Researcher: One acid stands out on this target: an aspartate on a helix, the only acidic helix residue at the site. The target is a toxin of the PemK/MazF family, from a type II toxin-antitoxin system. What does a nanobody need in order to use that aspartate and the surface around it? Both sequences come first.
Target: MYYNEGDVVYADILYMRHKGKKTERPTIIILEEKKETIIIAPISHKFKAGTYHLPLISPEEIVGKKLKYKVSFILIEETQEIERKFLRKKTQRRLKTSKFRQVLIFVRDAESIGKLKRLKGKSVFS
Starting nanobody: QVQLVESGGGLVQAGGSLRLSCAASGSISNIAAMGWYRQAPGKQRELVAAIFSSGSIYYADSVKGRFTLSRDNAKNTVYLQMNSLKPEDTAVYYCNVQPGRNYWGQGTQVTVSS

Predicted structure:
């Protein structure tokens, strides 16, 4: 199955609340780095105070089927590289191009100021 | 750099009104969203209202019809008009502006007495 940048896809990922256990979460495909791995950013309807995030309003910033919540939060600091085998279910959704560009800007900024917890030292936006 | 100046909080009786202001200064372009979050003691911070770059405005269900978010583009200022205030609106209100980076205000206390 092929994935595109900005697609919303369910994946089993590390999430801070779960003591290192992977849990299935909606994610944004940021970049297909290699054939075996992919870079994603999680989406949540909640966020911990101080989390570097970007709000996402549905359906206004989504192409395809609207999200369950009117506003969700893209957890920029949790951007991570995962093995493709942990991708589960592609949704009928992706970010509008303008919103995805905002995501890329925020990921670059978070990297430059040391806010990416799980993706360090990668220059993946050229 | 963006600097945020918040004002307008305070103590008010239930049923009263307050108007919060957040003036953003500095280099402001590509604003993804501008708005207000709030956090009551022992509770999670929640989005109250925000203007997105699309022009869309979001209100939390608990404040719809009572709160009005507006923006003065000439002053790069957002306002939150809070009417028909209830004790459950008591919280620290934080301005948030996202021009390619997350900027937070210091917070302003709103206390609604019964």
């Amino acid at each position: 199955m092929y994935y595109n940048e900005g697609d919303v896809v369910y994946a089993d990922i590390l999430y801070m609340r779960h003591k290192g256990k992977k849990t299935e979460r909606p994610t944004i495909i940021i970049l297909e780095e290699k054939k075996e791995t992919i870079i994603i950013a999680p989406i949540s309807h909640k966020f911990k105070a101080g989390t570097y995030h970007l709000p996402l309003i549905s359906p206004e910033e989504i192409v395809g089927k609207k999200l369950k919540y009117k506003v969700s939060f893209i957890l920029i600091e949790e951007t991570q590289e995962i093995e493709r085998k942990f991708l589960r279910k592609k949704t009928q959704r992706r970010l509008k191009t303008s919103k995805f560009r905002q995501v890329l800007i925020f990921v670059r900024d978070a990297e430059s100021i040391g806010k990416l917890k799980r993706l360090k030292g990668k220059s993946v936006f050229s | 750099q963006v600097q945020l100046v918040e004002s307008g909080g305070g103590l008010v009786q239930a049923g009263g009104s307050l108007r919060l202001s957040c003036a953003a200064s500095g280099s402001i372009s590509n604003i993804a969203a501008m708005g207000w979050y709030r956090q009551a003691p022992g509770k999670q911070r929640e989005l109250v209202a925000a203007i997105f770059s699309s022009g869309s405005i979001y209100y939390a269900d608990s404040v719809k019809g009572r709160f009005t978010l507006s923006r003065d583009n000439a002053k790069n200022t957002v306002y939150l008009q809070m009417n028909s205030l209830k004790p459950e609106d008591t919280a620290v209100y934080y301005c948030n502006v996202q021009p390619g980076r997350n900027y937070w205000g210091q917070g302003t206390q709103v206390t609604v007495s019964s």

Modeller: The aspartate is target D109, and the starting nanobody meets it with R101 in CDR3, through a modelled salt bridge. Around it lie target helix residues Q102, I105 and F106, strand residues H53, P55, I57 and V71, and loop residues Y52, E60 and K70. Every structure here is a prediction, and every verdict on binding is inferred from those structures, with nothing measured. Numbering simply runs along each chain as shown, not by an antibody scheme.

Researcher: The starting design is the first parent. Take S56H in CDR2 together with G100F in CDR3.

Modeller: This mutant is predicted to be strongly harmful, so the parent stays. In the parent, S56 rests against target E60, while G100 makes only slight contact with Y52, I105, F106 and D109. The mutant's complex isn't placed reliably, so its new contacts can't be read. One possible reason is the bulk of phenylalanine where glycine had no side chain, but the pair doesn't separate the two effects.

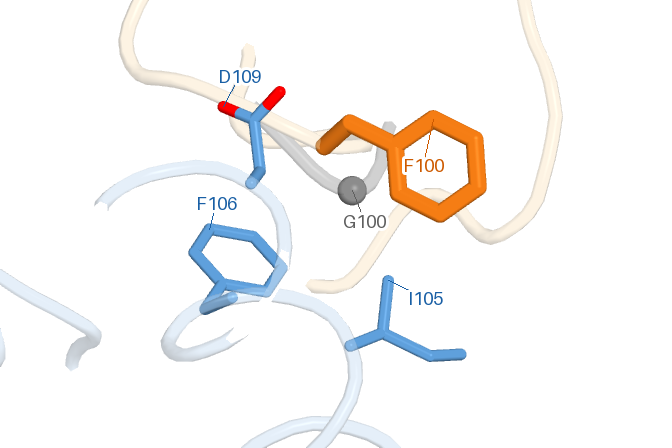
G100F is shown beside target residues I105, F106 and D109, with the old side chain in gray, the new one in orange and the target in blue. Each close-up shows one of several predicted models, with close polar atoms joined by dashes; the discussion ignores those that don't recur across predictions.

Researcher: What about A33N in CDR1 with N102S in CDR3?

Modeller: Predicted affinity is much higher, and both substitutions carry forward into a new parent. A33 makes slight contact with target P55, whereas N33 lies firmly against it. At 102, asparagine touches Y52 and its side chain hydrogen-bonds to the backbone of H53; serine keeps the Y52 contact but loses that bond. Q98 also gives up its contact with P55. The larger side chain at 33 may help by covering more of P55, though neither substitution is tested alone.

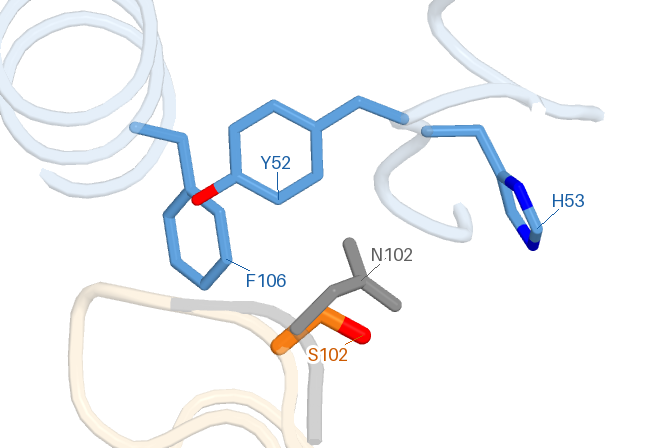
N102S is shown with target residues Y52, H53 and F106.

Researcher: From that parent, S56T with G100F?

Modeller: The pair is predicted to destabilize the complex severely, and the parent is kept. T56 still touches E60 and adds I57. F100 lies against I105, and its backbone hydrogen-bonds to Y52, but S102 loses its contact with Y52. On paper the gains outnumber the loss, so the contacts don't explain the size of the drop.

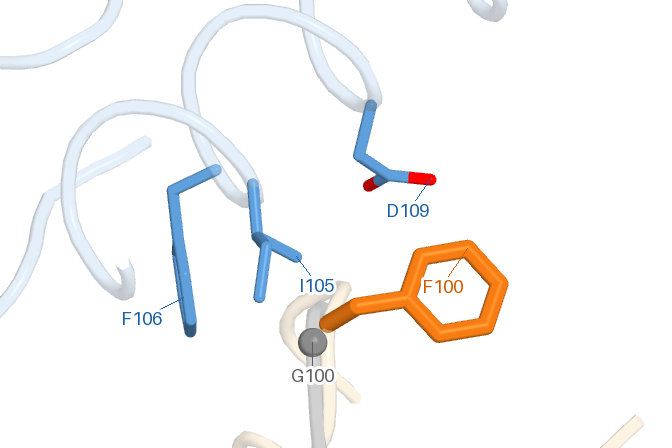
G100F is shown with target residues I105, F106 and D109.

Researcher: N30S in CDR1, again with G100F?

Modeller: Much lower predicted affinity, so nothing is carried forward. Residue 30 has no steady contact with the target as either asparagine or serine. F100 again settles against I105. Y37 gains H53 and Q98 gains P55, but A32 loses Q102 and F106, and N33 loses P55. The large ring at 100 may be displacing the CDR1 contacts, which is an inference.

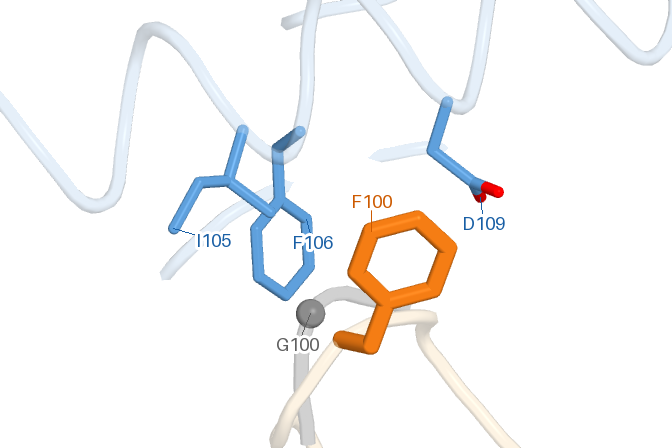
G100F is shown with target residues I105, F106 and D109.

Researcher: A32S in CDR1 with Y58S in CDR2?

Modeller: That mutant is predicted to be strongly harmful, and the parent holds. The nanobody shifts on the target. S32 hydrogen-bonds to Q102 but no longer touches F106. Y58 had covered K70 and V71; S58 instead hydrogen-bonds to E60 and K70 and rests against E60. Y37 moves from F47 and H53 to V71, Q44 reaches K46, L47 reaches I57, and N33 leaves P55. Contacts are exchanged rather than simply lost, and they don't show why the result is so poor.

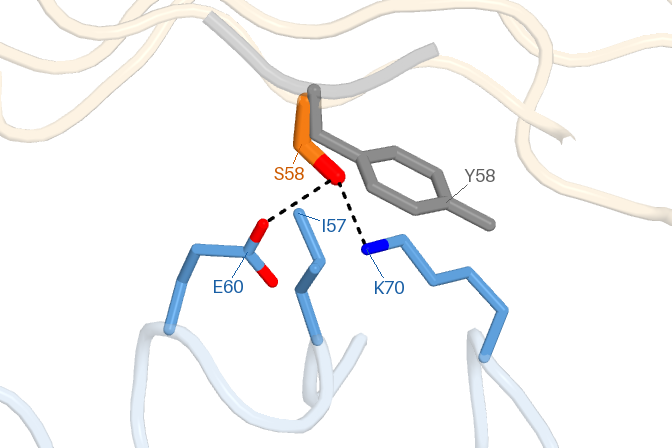
Y58S is shown with target residues I57, E60 and K70, the old binder laid onto the new pose.

Researcher: A32V with Y58N?

Modeller: Also predicted to destabilize the complex badly; the parent is unchanged. The model settles on no dependable placement, so only the parent's contacts can be described: A32 against Q102 and F106, Y58 against K70 and V71. Valine's extra bulk may be hard to fit at 32, but the asparagine at 58 could equally be at fault.

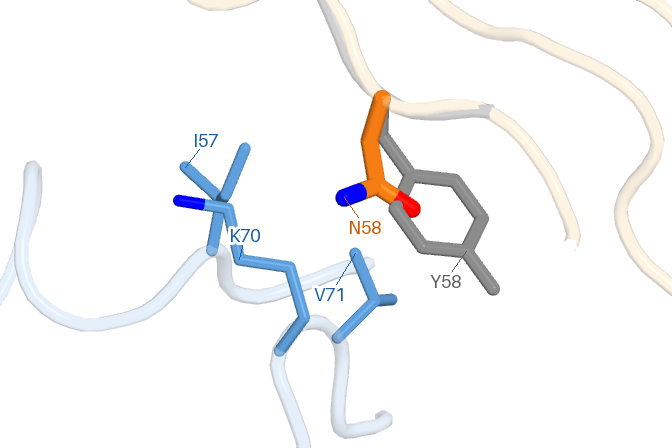
Y58N is shown with target residues I57, K70 and V71, the variant laid onto the earlier design's pose.

Researcher: Now the arginine facing D109: R101M, paired with N33R.

Modeller: Predicted affinity is far lower, and the parent stays. R101 forms the salt bridge with D109 in the parent, and N33 lies against P55. The mutant has no trustworthy pose. A likely contributor is charge: methionine is neutral and can't form a salt bridge with an aspartate. N33R changes at the same time, so the blame can't be assigned to either.

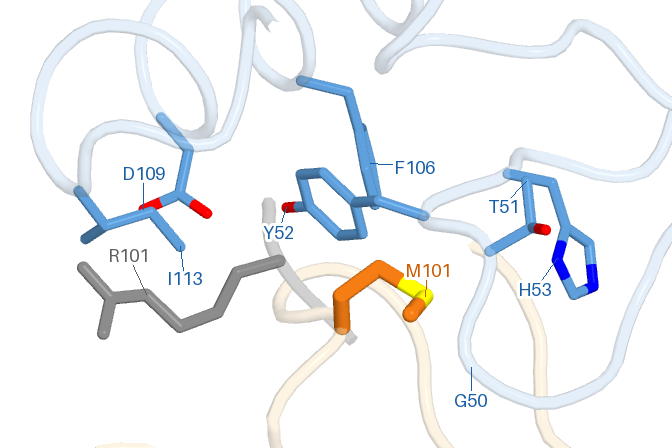
R101M is shown with target residues including Y52, H53, F106 and D109, the variant laid onto the earlier design's pose.

Researcher: A32S with S102A?

Modeller: This is predicted to be very harmful, so neither substitution is kept. S32 still touches Q102 but loses F106. S102 had rested against Y52, while A102 has only slight contact with F106. Contact thins at both positions, which may be the reason, though their shares can't be split.

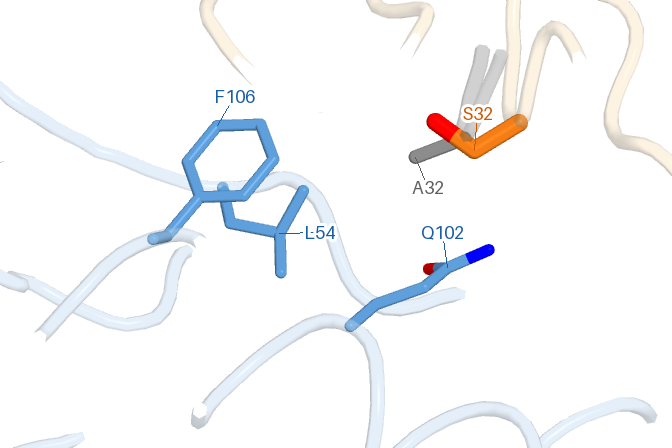
A32S is shown with target residues L54, Q102 and F106.

Researcher: A32L with S56R?

Modeller: The parent survives again, as the pair is predicted to be strongly destabilizing. No reliable arrangement emerges for leucine at 32, where alanine meets Q102 and F106, or for arginine at 56, where serine meets E60. Arginine's charge ought to suit that glutamate, so leucine's size is the easier suspect, but only a suspect.

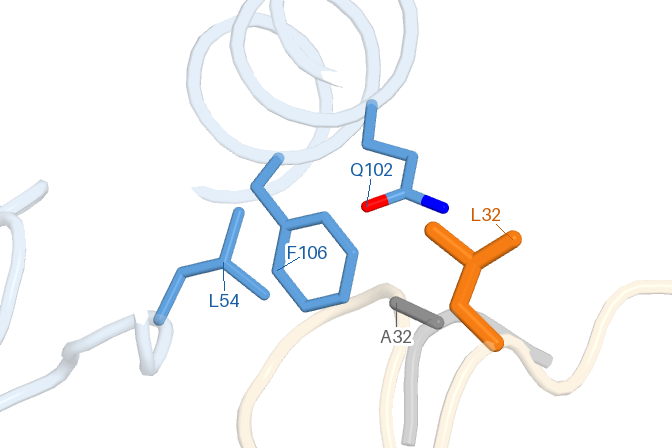
A32L is shown with target residues L54, Q102 and F106, the variant laid onto the earlier design's pose.

Researcher: F52R in CDR2 with N33D in CDR1?

Modeller: Predicted affinity falls a long way, and the parent remains. F52 sits against a largely nonpolar patch of the target, P55, I57 and V71, and N33 touches P55 too. The mutant's pose is too uncertain to read. Putting a charged arginine in place of an aromatic ring at such a patch is a plausible cause, although N33D adds a charge of its own.

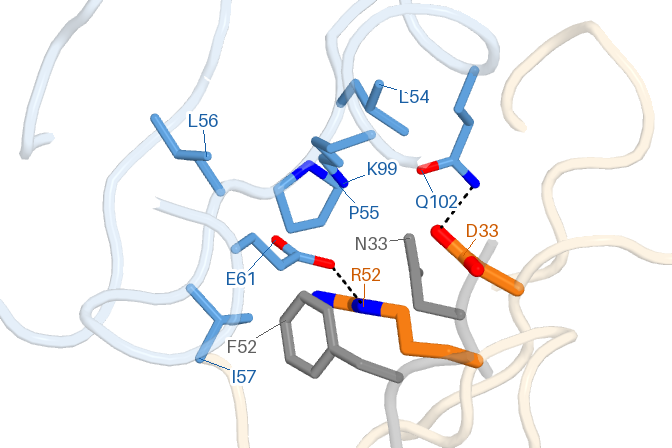
F52R and N33D are shown with target residues including P55, I57, E61 and Q102.

Researcher: S53T in CDR2 with G100F?

Modeller: The mutant is predicted to be strongly harmful; the parent is retained. S53 hydrogen-bonds to Q102, but T53 only grazes it. F100 finds I105 once more, and N33 loses P55. The missing hydrogen bond may contribute, but G100F is present as well, so the effect of S53T alone remains unknown.

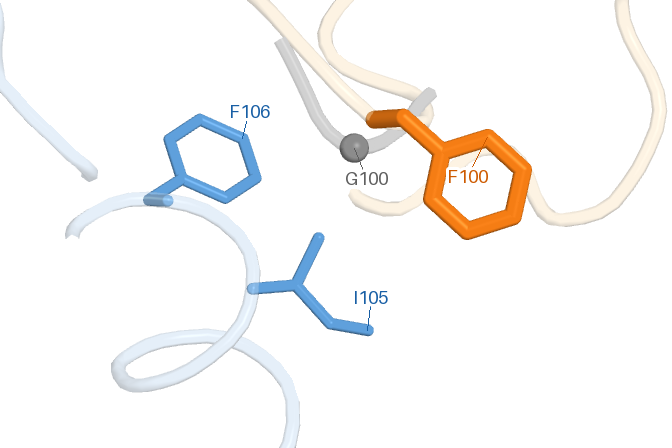
G100F is shown with target residues I105 and F106.

Researcher: F52R again, this time with S102R?

Modeller: Another severe predicted loss, and no change of parent. F52's contacts with P55, I57 and V71 and S102's contact with Y52 have no readable replacements, because the pose is unreliable. The same inference applies at 52: a charge suits a nonpolar patch poorly. S102R may matter too.

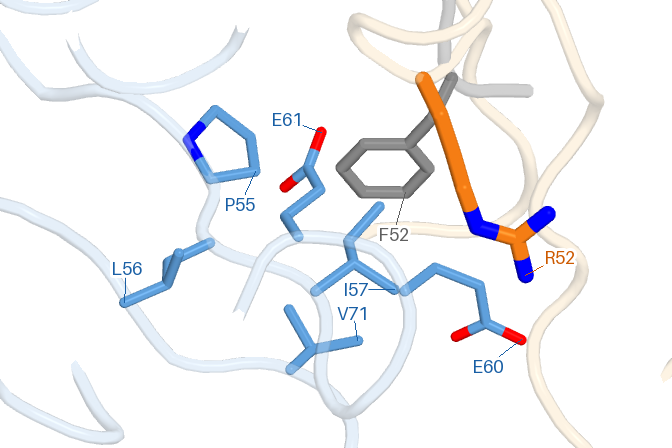
F52R is shown with target residues including P55, I57, E60 and V71.

Researcher: G100Y with R101H, both in CDR3?

Modeller: That pair is predicted to destabilize the complex strongly, so the parent stands. G100 has only its slight contacts, while R101 holds the salt bridge with D109. The mutant's placement can't be trusted. Histidine is shorter than arginine and usually mostly neutral, so it may be a weaker partner for the aspartate. Tyrosine's bulk next door is a confounder.

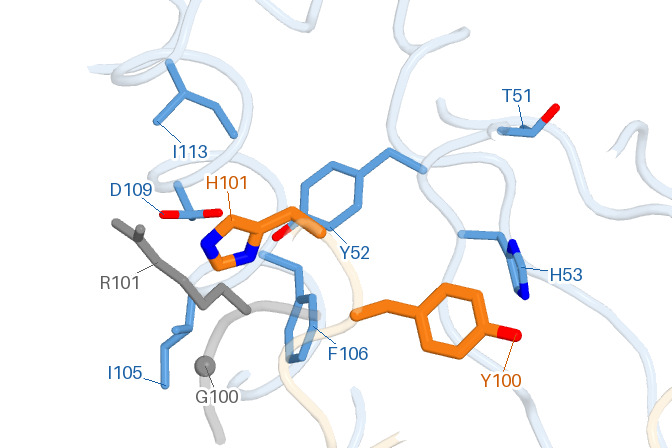
R101H and G100Y are shown with target residues including Y52, I105, F106 and D109, the variant laid onto the earlier design's pose.

Researcher: Y58S with G100F?

Modeller: Predicted affinity is higher, a plain improvement, and both substitutions join the parent. The nanobody shifts on the target. S58 trades K70 and V71 for hydrogen bonds to E60 and K70 and contact with E60. F100 now rests against D109, not I105. Y37 gains P55 and V71, and Q44 gains K46, while A32 loses Q102 and F106 and N33 loses P55. The shift may give the ring room that it lacks beside Y58. Neither substitution is isolated, so the credit belongs to the pair.

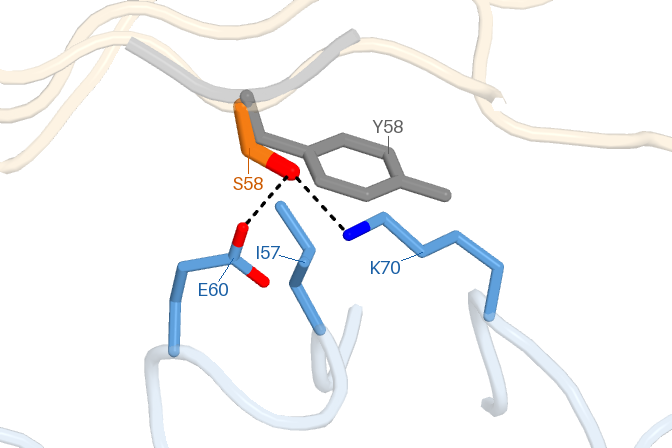
Y58S is shown with target residues I57, E60 and K70, the old binder laid onto the new pose.

Researcher: With that parent, S58Y and F100Y together?

Modeller: This is predicted to be strongly harmful, and S58 and F100 stay. The pose shifts again. Y58 returns to K70 and V71, losing serine's polar contacts, and Y100 makes only slight contact with Y52, I105, F106 and D109. Y37 goes back to F47 and H53, giving up P55 and V71; L47 gains F73, and Q44 loses K46. Losing the contacts at 58 and 100 together may explain the drop.

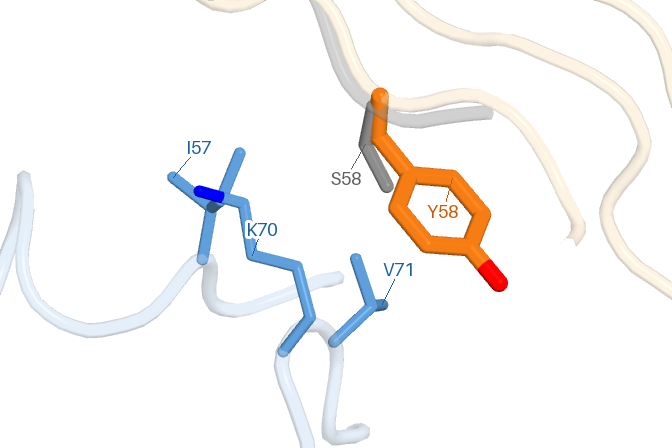
S58Y is shown with target residues I57, K70 and V71, the old binder laid onto the new pose.

Researcher: And A50G in CDR2 with F100L?

Modeller: Much lower predicted affinity, so the parent is kept. A50 has slight contact with I57, and F100 lies against D109. The mutant gives no dependable pose. Leucine lacks phenylalanine's aromatic ring, which may matter, but A50G is an equally open explanation.

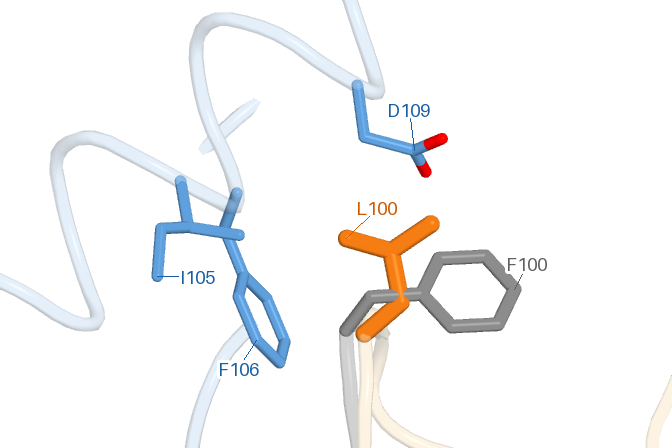
F100L is shown with target residues I105, F106 and D109.

Researcher: Which design is the best overall, then?

Modeller: The parent carrying A33N, N102S, Y58S and G100F. Its predicted affinity is far higher than the starting design's, and its modelled interface is confident.
Final nanobody: QVQLVESGGGLVQAGGSLRLSCAASGSISNIANMGWYRQAPGKQRELVAAIFSSGSISYADSVKGRFTLSRDNAKNTVYLQMNSLKPEDTAVYYCNVQPFRSYWGQGTQVTVSS

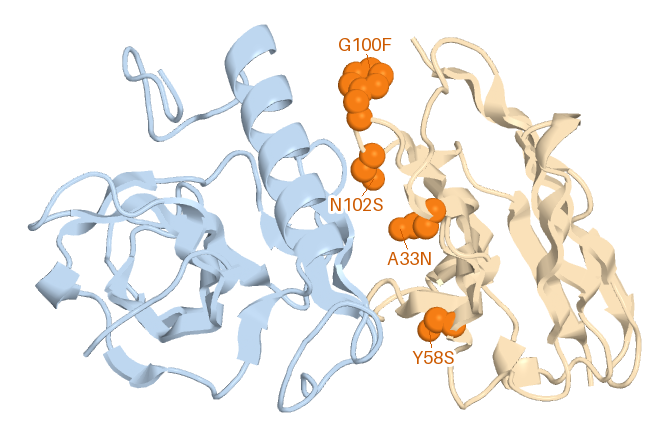
The whole final complex is shown with the target in pale blue, the binder in pale orange and the side chains that differ from the start as orange spheres.

Researcher: What does this target want from a binder?

Modeller: The predictions favor a positive charge at 101. R101 keeps its salt bridge with D109 in the final model, and both neutral or mostly neutral replacements, methionine and histidine, come out harmful, each alongside another substitution. They also favor an aromatic ring at 52, which finally sits by I57, E60 and E61; arginine fails there in two different pairs.

Positions 58 and 100 are best chosen together. Phenylalanine at 100 fails in every pair that keeps Y58, and serine at 58 fails with G100 when A32S is also present. Together, S58 reaches E60 and K70 while F100 rests on D109. Tyrosine or leucine at 100 does worse, always with a second change.

Small residues look safest at 32 and 56: serine, valine and leucine fail at 32, and histidine, threonine and arginine at 56, though never alone. Serine is favored at 102, where it ends against F106, over alanine or arginine. Asparagine is favored at 33 over arginine or aspartate, although it has no notable contact in the final model.

The framework carries much of the surface too: Y37 on P55 and V71, L47 on I57, K70 and V71, and W104 on F47, P55 and F73 with a hydrogen bond to H53. None of these was varied, so keeping them is the cautious choice. What the predictions advise against is removing the charge facing D109, placing a charge at 52, or adding a large ring at 100 without making room for it.